# Designing a Minibinder for a Bacterial Response Regulator, One Change at a Time

The target is a response regulator from an unclassified member of the Desulfobacteraceae, and the sequence shown may be just one domain of it. Response regulators are bacterial signalling proteins, typically switched by phosphorylation of an aspartate. The binder is a minibinder of 64 residues, built from helices joined by short loops.

Target sequence: MKKIKVMLVDDEEEFVTTLSERIKMRNFSSSVAFNGEQALQIVNDQVPDIMILDLKMPGIDGMEVLRRVKKAYPKVQVIILTGHGSEKDKKEALSLGAFGYLQKPVQIDELIRHIVKAHGAVADDT

Starting binder sequence: SKEMLLKIVEAFKEVLKKYPKLEHIIELYSPNDPPETLRKIIMKVYNLMSEKQRKELIKKIKEI

Structure prediction before any mutation:
Amino acid sequence: MKKIKVMLVDDEEEFVTTLSERIKMRNFSSSVAFNGEQALQIVNDQVPDIMILDLKMPGIDGMEVLRRVKKAYPKVQVIILTGHGSEKDKKEALSLGAFGYLQKPVQIDELIRHIVKAHGAVADDT
Amino acid sequence: SKEMLLKIVEAFKEVLKKYPKLEHIIELYSPNDPPETLRKIIMKVYNLMSEKQRKELIKKIKEI
């Protein structure tokens, strides 16, 4: 059985590595990027099923990553997970095709529910 | 005991409300996690805390 592939993108390295460990404990595959440039490079090498994406990062920000990923890989489901978002940011992310938008802090069970729901939406397309 | 571990995690969460980066980490854990998992996060977050933050935490734990 193939695991759901989850890519985590966040410049807070201790947070994202901890989240990756928690995701793996729930029988998901996890890869990690610490900035937008790294995220776009990794996506080109291994396309994930789900991307968990922070908005505020130095360099290429999360909104730009979202736009590029949805354009090049429309089947990738992007869930925003950010501590700094506004209602304007939420509306923009959803208009660009984000599947969901979550504020930090988040409990792992809530995040897993969103991942499963986002993956189920992809399965409906096939 | 698991009940004491949960009280310790709550003390972490209370102290870390003003330290968002560490708060985001501790909040990834839930009351339903096994005791071994709770012990692991307690040690991990404690090791990431500054000496000042650790003093605040120890004071809070003593109030339990």
């Amino acid at each position: 059985m193939k695991k759901i592939k989850v890519m985590l993108v966040d410049d807070e390295e201790e947070f994202v590595t901890t989240l990756s460990e928690r995701i793996k404990m729930r029988n998901f595959s996890s890869s990690v990027a610490f900035n937008g440039e790294q995220a776009l490079q990794i996506v080109n090498d291994q396309v994930p099923d789900i991307m968990i994406l922070d908005l505020k990062m130095p360099g290429i920000d999360g909104m730009e990553v979202l736009r590029r990923v949805k354009k090049a890989y429309p089947k990738v489901q992007v869930i925003i997970l950010t501590g700094h978002g506004s209602e304007k940011d939420k509306k923009e992310a959803l208009s660009l095709g984000a599947f969901g938008y979550l504020q930090k802090p988040v409990q792992i069970d809530e995040l897993i529910r969103h991942i499963v729901k986002a993956h189920g939406a992809v399965a409906d397309d096939t | 005991s698991k009940e004491m571990l949960l009280k310790i995690v709550e003390a972490f969460k209370e102290v870390l409300k003003k330290y968002p980066k560490l708060e985001h980490i501790i909040e990834l854990y839930s009351p339903n996690d096994p005791p071994e998992t709770l012990r692991k996060i307690i040690m991990k977050v404690y090791n990431l805390m500054s000496e000042k933050q650790r003093k605040e935490l120890i004071k809070k734990i003593k109030e339990i």

The binder's site on the target combines a helix, running from about Glu14 to Arg26, with nearby loops that include Glu12 and the stretch from Lys104 to Gln107. Ile108 and Asp109 sit at its edge. The surface is mixed: Phe15, Leu19 and Pro105 offer greasy patches, while Glu21, Arg22 and Lys104 bring charge.

The starting design meets this site mostly through its second helix. There, Ile25 and Leu28 lie against the target's helix, while Glu23, His24 and Glu27 reach Pro105. From the loop that follows, Asp33 forms a salt bridge with the target's Arg22. From the third helix, Lys44 pairs with Glu21 and Leu48 rests against Glu14.

Every structure and every binding outcome below is computed, not measured at the bench. Each variant is compared with the baseline, meaning the best design so far.

## E23F + E27Q

Both changes are in the binder's second helix, where Glu23 and Glu27 each lie against the target's Pro105. One glutamate becomes a large aromatic, the other its uncharged amide counterpart. Does E23F + E27Q confer improved recognition of the target?

Result: No; predicted recognition is about the same, and the baseline stays as it was. Phe23 and Gln27 both still rest on Pro105, and the binder's Lys21 gains a salt bridge with the target's Glu12. The likely reason is that Pro105, having no charge, never depended on the two carboxylates.

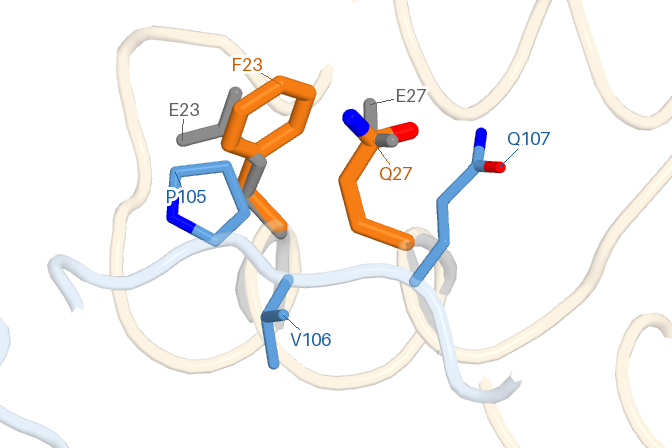
Close-up of E23F and E27Q near the target's Pro105, Val106 and Gln107, with old side chains in gray, new ones in orange and target residues in blue. The close-ups each come from a single predicted structure, whose polar contacts are dashed; the description keeps to bonds found in a majority of the models.

## K13A + L28Y

Lys13, in the binder's first helix, only grazes the target's Gln107. Leu28, in the second, is more deeply involved, lying against Phe15, Thr18 and Leu19. Comment on whether K13A + L28Y favours or disfavours binding to the target.

Result: It is predicted to disfavour binding, and by a large margin, so the baseline is kept. The model no longer settles on a dependable placement for the binder, so there are no new contacts to interpret. With two changes made together, this variant alone can't say which is responsible.

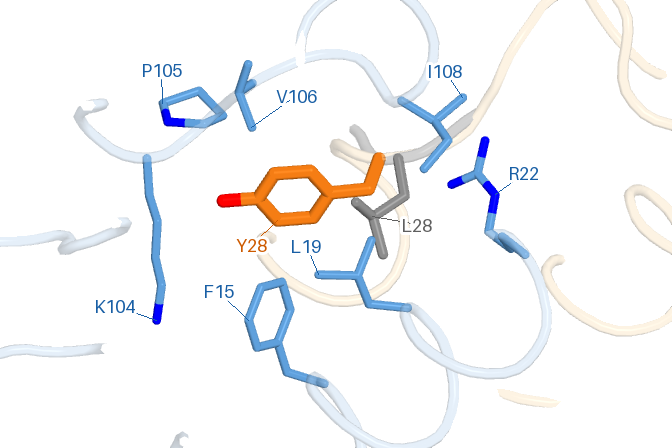
Close-up of L28Y with the target's Phe15, Leu19, Arg22, Lys104, Pro105, Val106 and Ile108.

## I25M

Ile25 sits in the binder's second helix, against the target's Glu14, Phe15 and Thr18. Methionine is also nonpolar, but longer and more flexible. If we make I25M, do we lose affinity?

Result: Yes, predicted affinity falls, and the baseline is unchanged. Met25 keeps its contacts with Glu14 and Phe15 but loses Thr18. A plausible reading is that the compact, branched isoleucine fills this spot better than a floppy, unbranched chain.

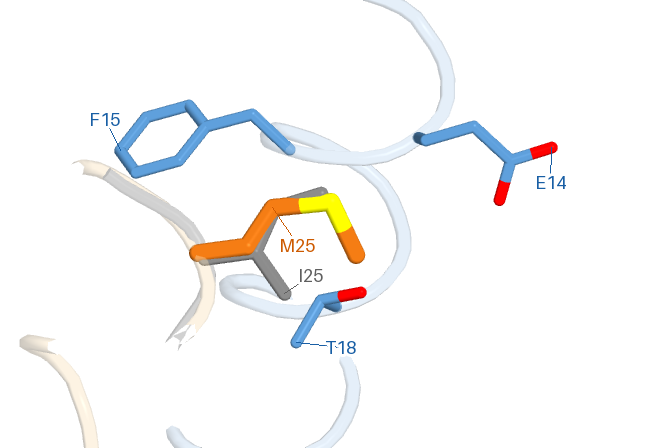
Close-up of I25M with the target's Glu14, Phe15 and Thr18.

## L28Y

This variant makes the tyrosine change at position 28 on its own, leaving Lys13 in place. Leu28 still starts out against the target's Phe15, Thr18 and Leu19. What is the expected affinity change for the L28Y variant?

Result: A large decrease is predicted, and the baseline stands. Again the binder has no reliable placement. L28Y is therefore enough to cause a large predicted loss without K13A. Tyrosine is bulkier than leucine and carries a polar hydroxyl, and probably suits this greasy contact poorly.

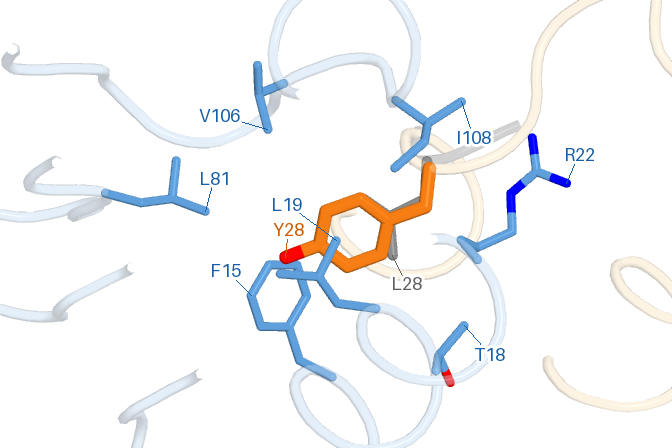
Close-up of L28Y laid onto the earlier design's pose, with the target's Phe15, Thr18, Leu19, Arg22, Leu81, Val106 and Ile108.

## H24D + D33W

His24, in the binder's second helix, touches the target's Phe15, Lys104 and Pro105. Asp33, in the loop after it, holds the salt bridge with Arg22. Does H24D + D33W confer improved recognition of the target?

Result: No, predicted recognition worsens greatly, and neither change is adopted. The modelled complex loses its well-defined arrangement. Tryptophan has no negative charge to offer Arg22, which may be part of the problem, but the two changes can't be separated here.

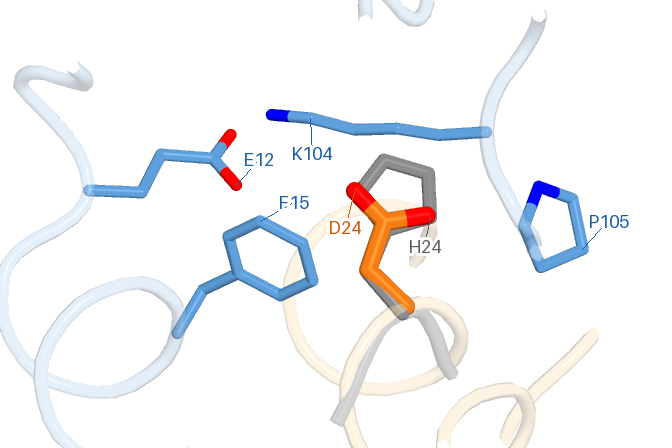
Close-up of H24D laid onto the earlier design's pose, with the target's Glu12, Phe15, Lys104 and Pro105.

## L28Q

Position 28 comes up again, this time with a polar side chain not far from leucine in size. The leucine it replaces lies against the target's Phe15, Thr18 and Leu19. Comment on whether L28Q favours or disfavours binding to the target.

Result: It is predicted to disfavour binding strongly, so leucine stays. Yet the contacts look respectable. Gln28 touches the same three residues, and its side chain hydrogen-bonds to the backbone of Phe15 and Leu19. Elsewhere, the binder's Lys21 pairs with Glu12 and its Ser30 hydrogen-bonds to Asp109, while its Tyr29 loses Thr18 and Arg22. The likely cost is burying a polar amide where a greasy side chain belongs, a cost the added hydrogen bonds don't seem to repay.

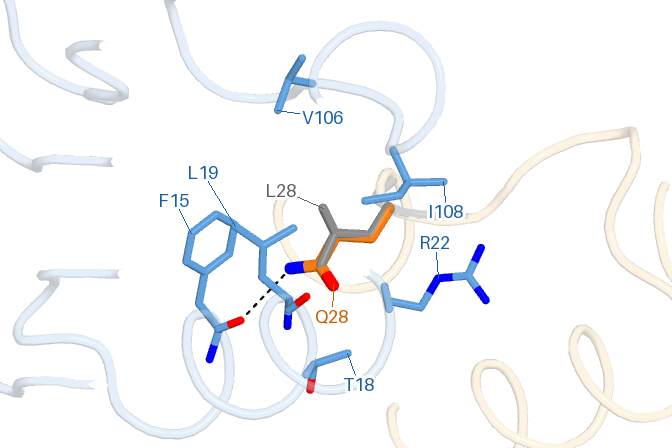
Close-up of L28Q with the target's Phe15, Thr18, Leu19, Arg22, Val106 and Ile108.

## S30Y

Ser30 is in the loop after the binder's second helix, in slight contact with the target's Gln107 and Asp109. Tyrosine is far larger and aromatic. If we make S30Y, do we lose affinity?

Result: Yes, a loss of affinity is predicted, and the baseline keeps its serine. Tyr30 makes only a glancing contact with Gln107 and none with Asp109. The extra bulk apparently finds nothing useful to rest against.

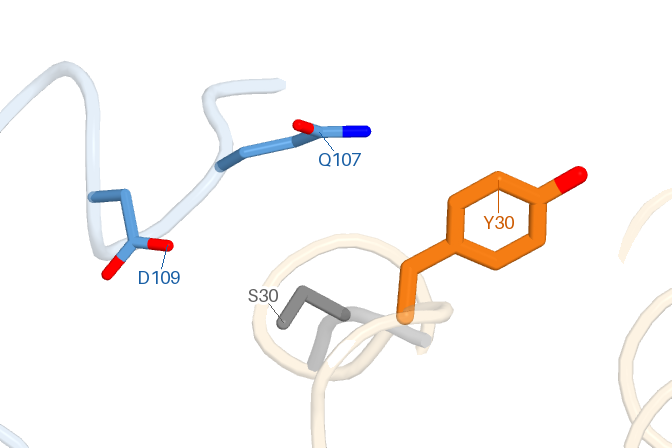
Close-up of S30Y with the target's Gln107 and Asp109.

## E3K + E14K

Both glutamates are in the binder's first helix, and neither has a steady contact with the target. Each change swaps a negative charge for a positive one. What is the expected affinity change for the E3K + E14K variant?

Result: An increase is predicted, and both lysines join the baseline. Neither lysine makes a steady contact with the target, so the contacts don't explain the gain. Nor can it be assigned to one lysine over the other.

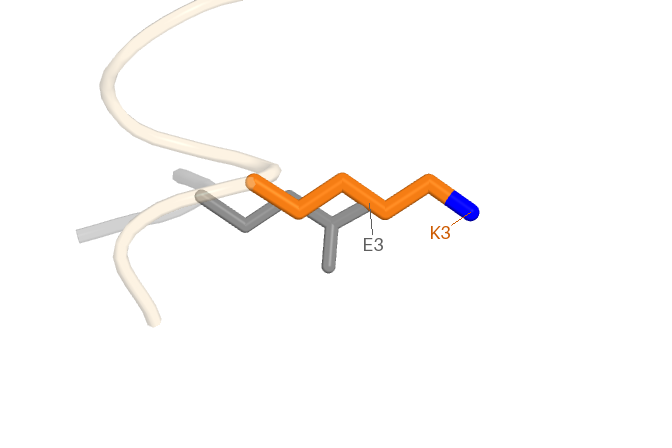
Close-up of E3K, with no target residue near enough to be drawn.

## I41L

Ile41, in the binder's third helix, just brushes the target's Thr18. Leucine has the same number of atoms, branched at a different point. Does I41L confer improved recognition of the target?

Result: Yes, predicted recognition improves, and I41L is carried forward. Leu41 itself still only brushes Thr18. Around it, the binder's Ser30 gains a hydrogen bond to Asp109 and its Thr37 now sits against Met25. In exchange, His24 loses a hydrogen bond to Glu12, Leu28 a backbone hydrogen bond with Ile108, and Tyr29 its contact with Thr18. With gains and losses this mixed, the contacts give no clear reason.

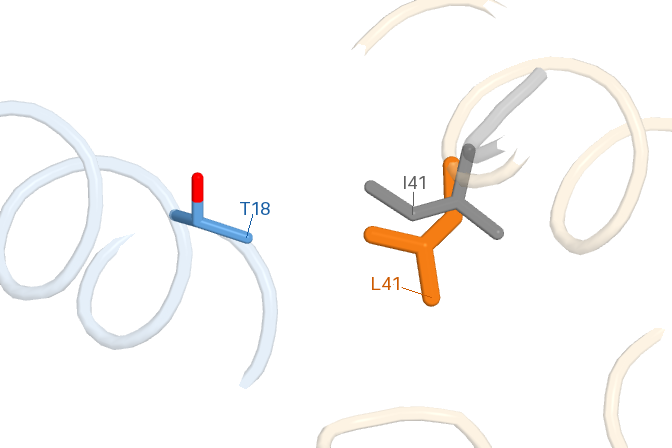
Close-up of I41L with the target's Thr18.

## L28I

In the updated baseline, Leu28 still covers the target's Phe15, Thr18 and Leu19, and its backbone hydrogen-bonds to Arg22. Isoleucine is equally greasy and the same size, but branches closer to the backbone. Comment on whether L28I favours or disfavours binding to the target.

Result: It is predicted to disfavour binding, though less severely than tyrosine or glutamine did, and leucine remains. Ile28 touches Phe15, Thr18, Leu19 and Arg22, its backbone hydrogen bond shifts to the backbone of Ile108, and the binder's Asp33 gains a salt bridge with Arg26. Since greasiness and size are preserved, side-chain shape is the likeliest culprit.

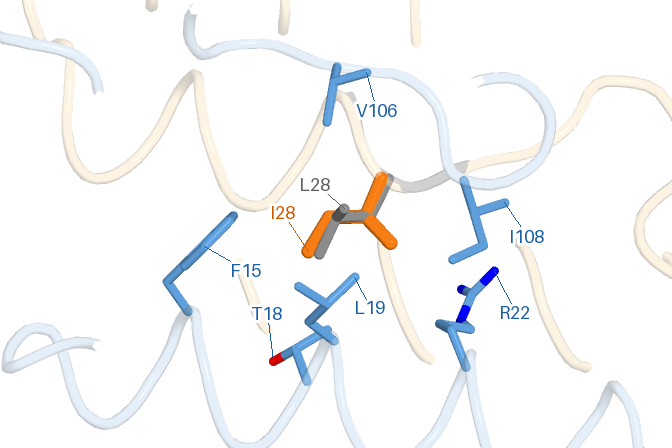
Close-up of L28I with the target's Phe15, Thr18, Leu19, Arg22, Val106 and Ile108.

## E27M

Glu27, in the binder's second helix, lies against the target's Pro105. Methionine replaces its charge with a flexible, nonpolar chain. If we make E27M, do we lose affinity?

Result: No, the prediction is that we gain it, and E27M enters the baseline. Met27 rests on the same Pro105. A nonpolar side chain is probably a better partner for proline than a charged one.

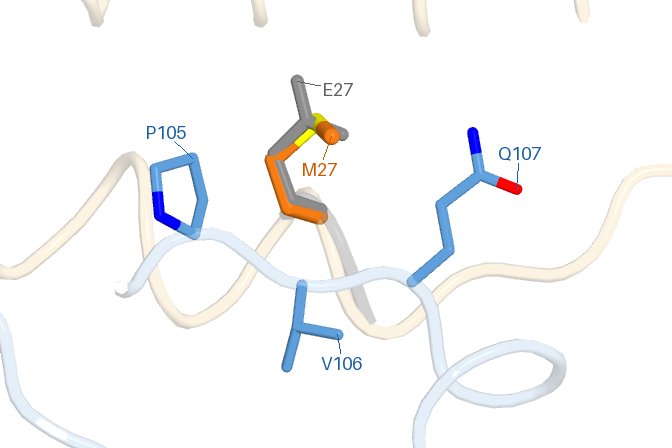
Close-up of E27M with the target's Pro105, Val106 and Gln107.

## K13A + I42M

Lys13, in the binder's first helix, and Ile42, in its third, have no lasting contact with the target in the current baseline. What is the expected affinity change for the K13A + I42M variant?

Result: None to speak of is predicted, and the baseline is left alone. Ala13 and Met42 don't reach the target steadily either, which fits the flat outcome.

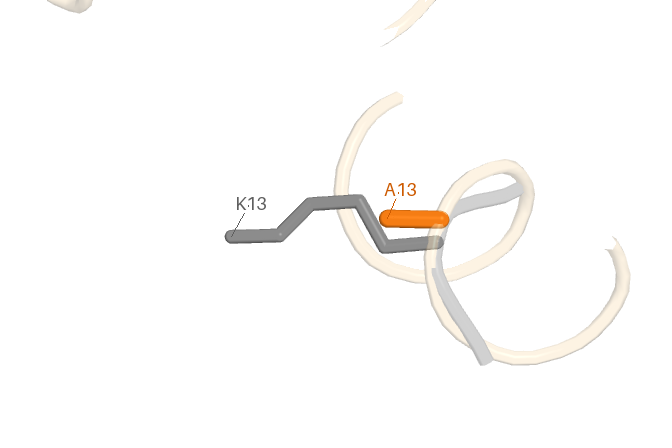
Close-up of K13A, with no target residue near enough to be drawn.

## E23R + S30A

Glu23 lies against the target's Pro105, and Ser30 now hydrogen-bonds to Asp109. Does E23R + S30A confer improved recognition of the target?

Result: No, predicted recognition worsens, and both original residues stay. Arg23 has only a faint contact with Pro105. Ala30 skims Arg22, Arg26, Ile108 and Asp109, but its side chain can't form a hydrogen bond. Either change could contribute to the loss, and this variant doesn't separate them.

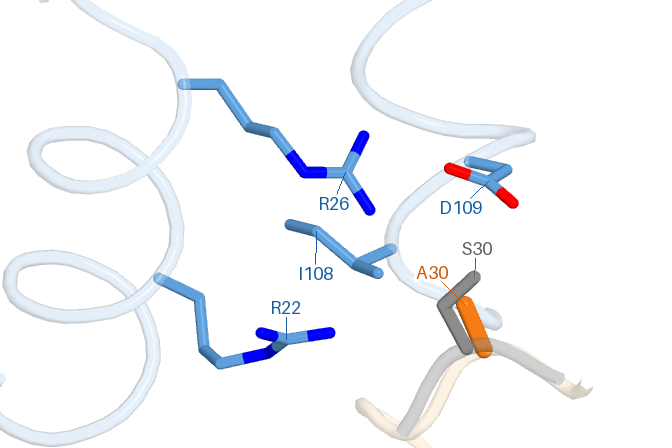
Close-up of S30A with the target's Arg22, Arg26, Ile108 and Asp109.

## L28Y on the updated baseline

The baseline now carries E3K, E14K, I41L and E27M, so tyrosine at position 28 meets a changed background. Leu28 lies against the target's Phe15, Thr18 and Leu19, with its backbone hydrogen-bonded to Arg22. Comment on whether L28Y favours or disfavours binding to the target.

Result: It is predicted to disfavour binding heavily, as it did before, and the baseline holds. Once more the binder can't be placed with any certainty. The changes gathered so far don't make room for this larger, partly polar ring.

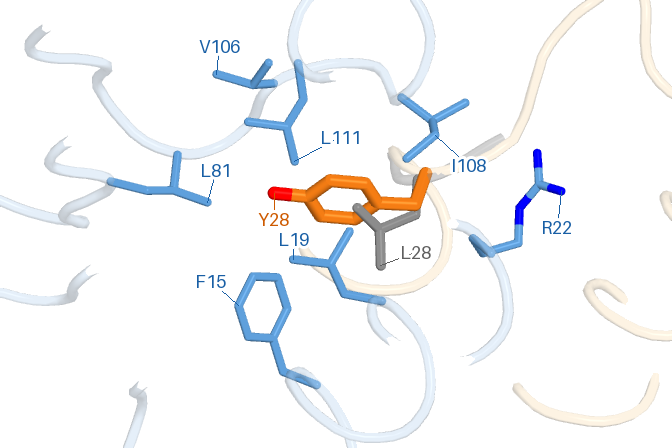
Close-up of L28Y with the target's Phe15, Leu19, Arg22, Leu81, Val106, Ile108 and Leu111.

## I25Y + Y29R

Ile25 lies against the target's Glu14, Phe15 and Thr18. Tyr29, at the start of the loop, both touches and hydrogen-bonds to Gln107. If we make I25Y + Y29R, do we lose affinity?

Result: Yes, a steep fall in affinity is predicted, and neither change is kept. The model offers no trustworthy interface. Tyrosine is much bulkier than the isoleucine it replaces, which may matter, but Y29R could be equally to blame.

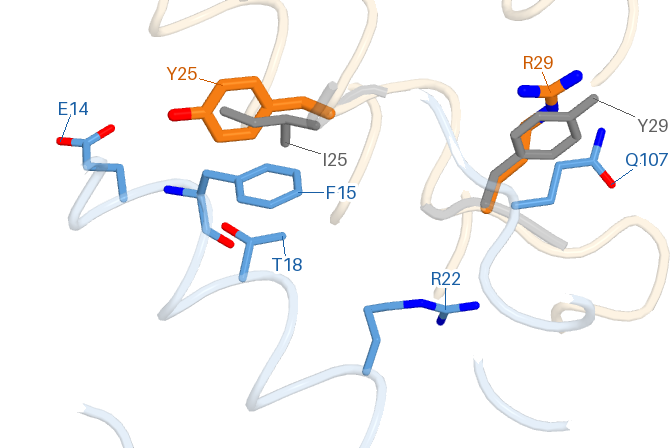
Close-up of I25Y and Y29R with the target's Glu14, Phe15, Thr18, Arg22 and Gln107.

## M27I + Y29W

Met27 rests on the target's Pro105, and Tyr29 has its contact and hydrogen bond with Gln107. What is the expected affinity change for the M27I + Y29W variant?

Result: A large decrease is predicted, and the baseline is retained. Ile27 touches Pro105 and also Val106, so that side looks intact. Trp29, however, loses the hydrogen bond and only skirts Arg22, Gln107 and Ile108. The lost hydrogen bond is a reasonable suspect, though the pairing leaves it unproven.

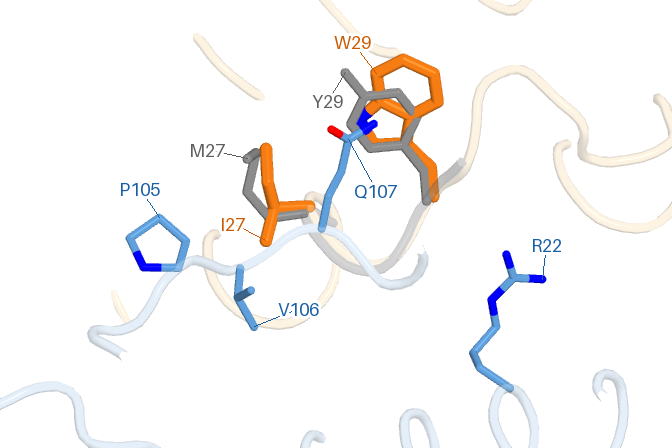
Close-up of M27I and Y29W with the target's Arg22, Pro105, Val106 and Gln107.

## The final design

The best design is the starting sequence with E3K, E14K, I41L and E27M. It is predicted to bind far better than the start, with a confidently modelled interface.

Final binder sequence: SKKMLLKIVEAFKKVLKKYPKLEHIIMLYSPNDPPETLRKLIMKVYNLMSEKQRKELIKKIKEI

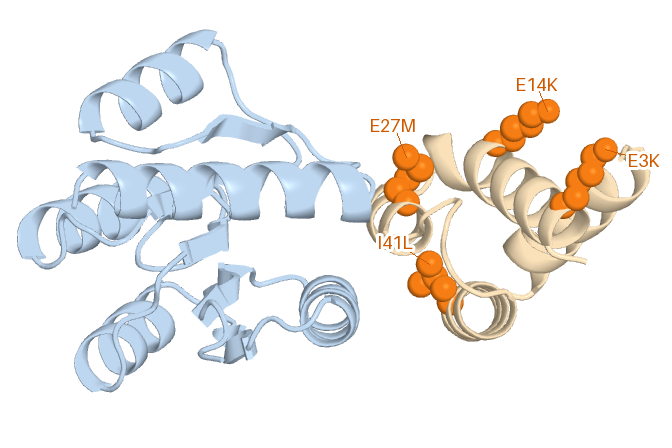
The whole final complex, with the target in pale blue, the binder in pale orange and the side chains that differ from the start as orange spheres.

## What this target wants from a binder

The predictions favor a greasy core on the binder's second helix. Position 28 is the most demanding: leucine outperforms tyrosine, glutamine and even isoleucine against the target's Phe15, Thr18 and Leu19. Position 25 favors isoleucine over methionine. Tyrosine there also fared badly, but only alongside Y29R.

Near Pro105, a flexible nonpolar side chain at position 27 looks better than glutamate. Isoleucine there is unresolved, since it was tried only with Y29W. At position 23, glutamate is adequate. Phenylalanine came out level alongside E27Q, and arginine did worse alongside S30A.

Around this core, polar contacts seem to hold the edges. The final model has His24 near Glu12 and Lys104, Tyr29 on Gln107, Ser30 on Asp109, Asp33 paired with Arg22, and Lys44 paired with Glu21. Replacing His24, Tyr29 or Asp33 always came with a large predicted loss, but always in combination, so their individual worth is uncertain. Ser30 is best left small: tyrosine alone was worse, and alanine was worse in company with E23R. Lys44 and Leu48, which rests on Glu14, were never varied.

Residues away from the interface can matter too. The paired lysines at positions 3 and 14 came with a predicted gain that contacts can't explain, while K13A + I42M changed little. What the predictions advise against most clearly is bulk or polarity at position 28, even when the new side chain finds hydrogen bonds.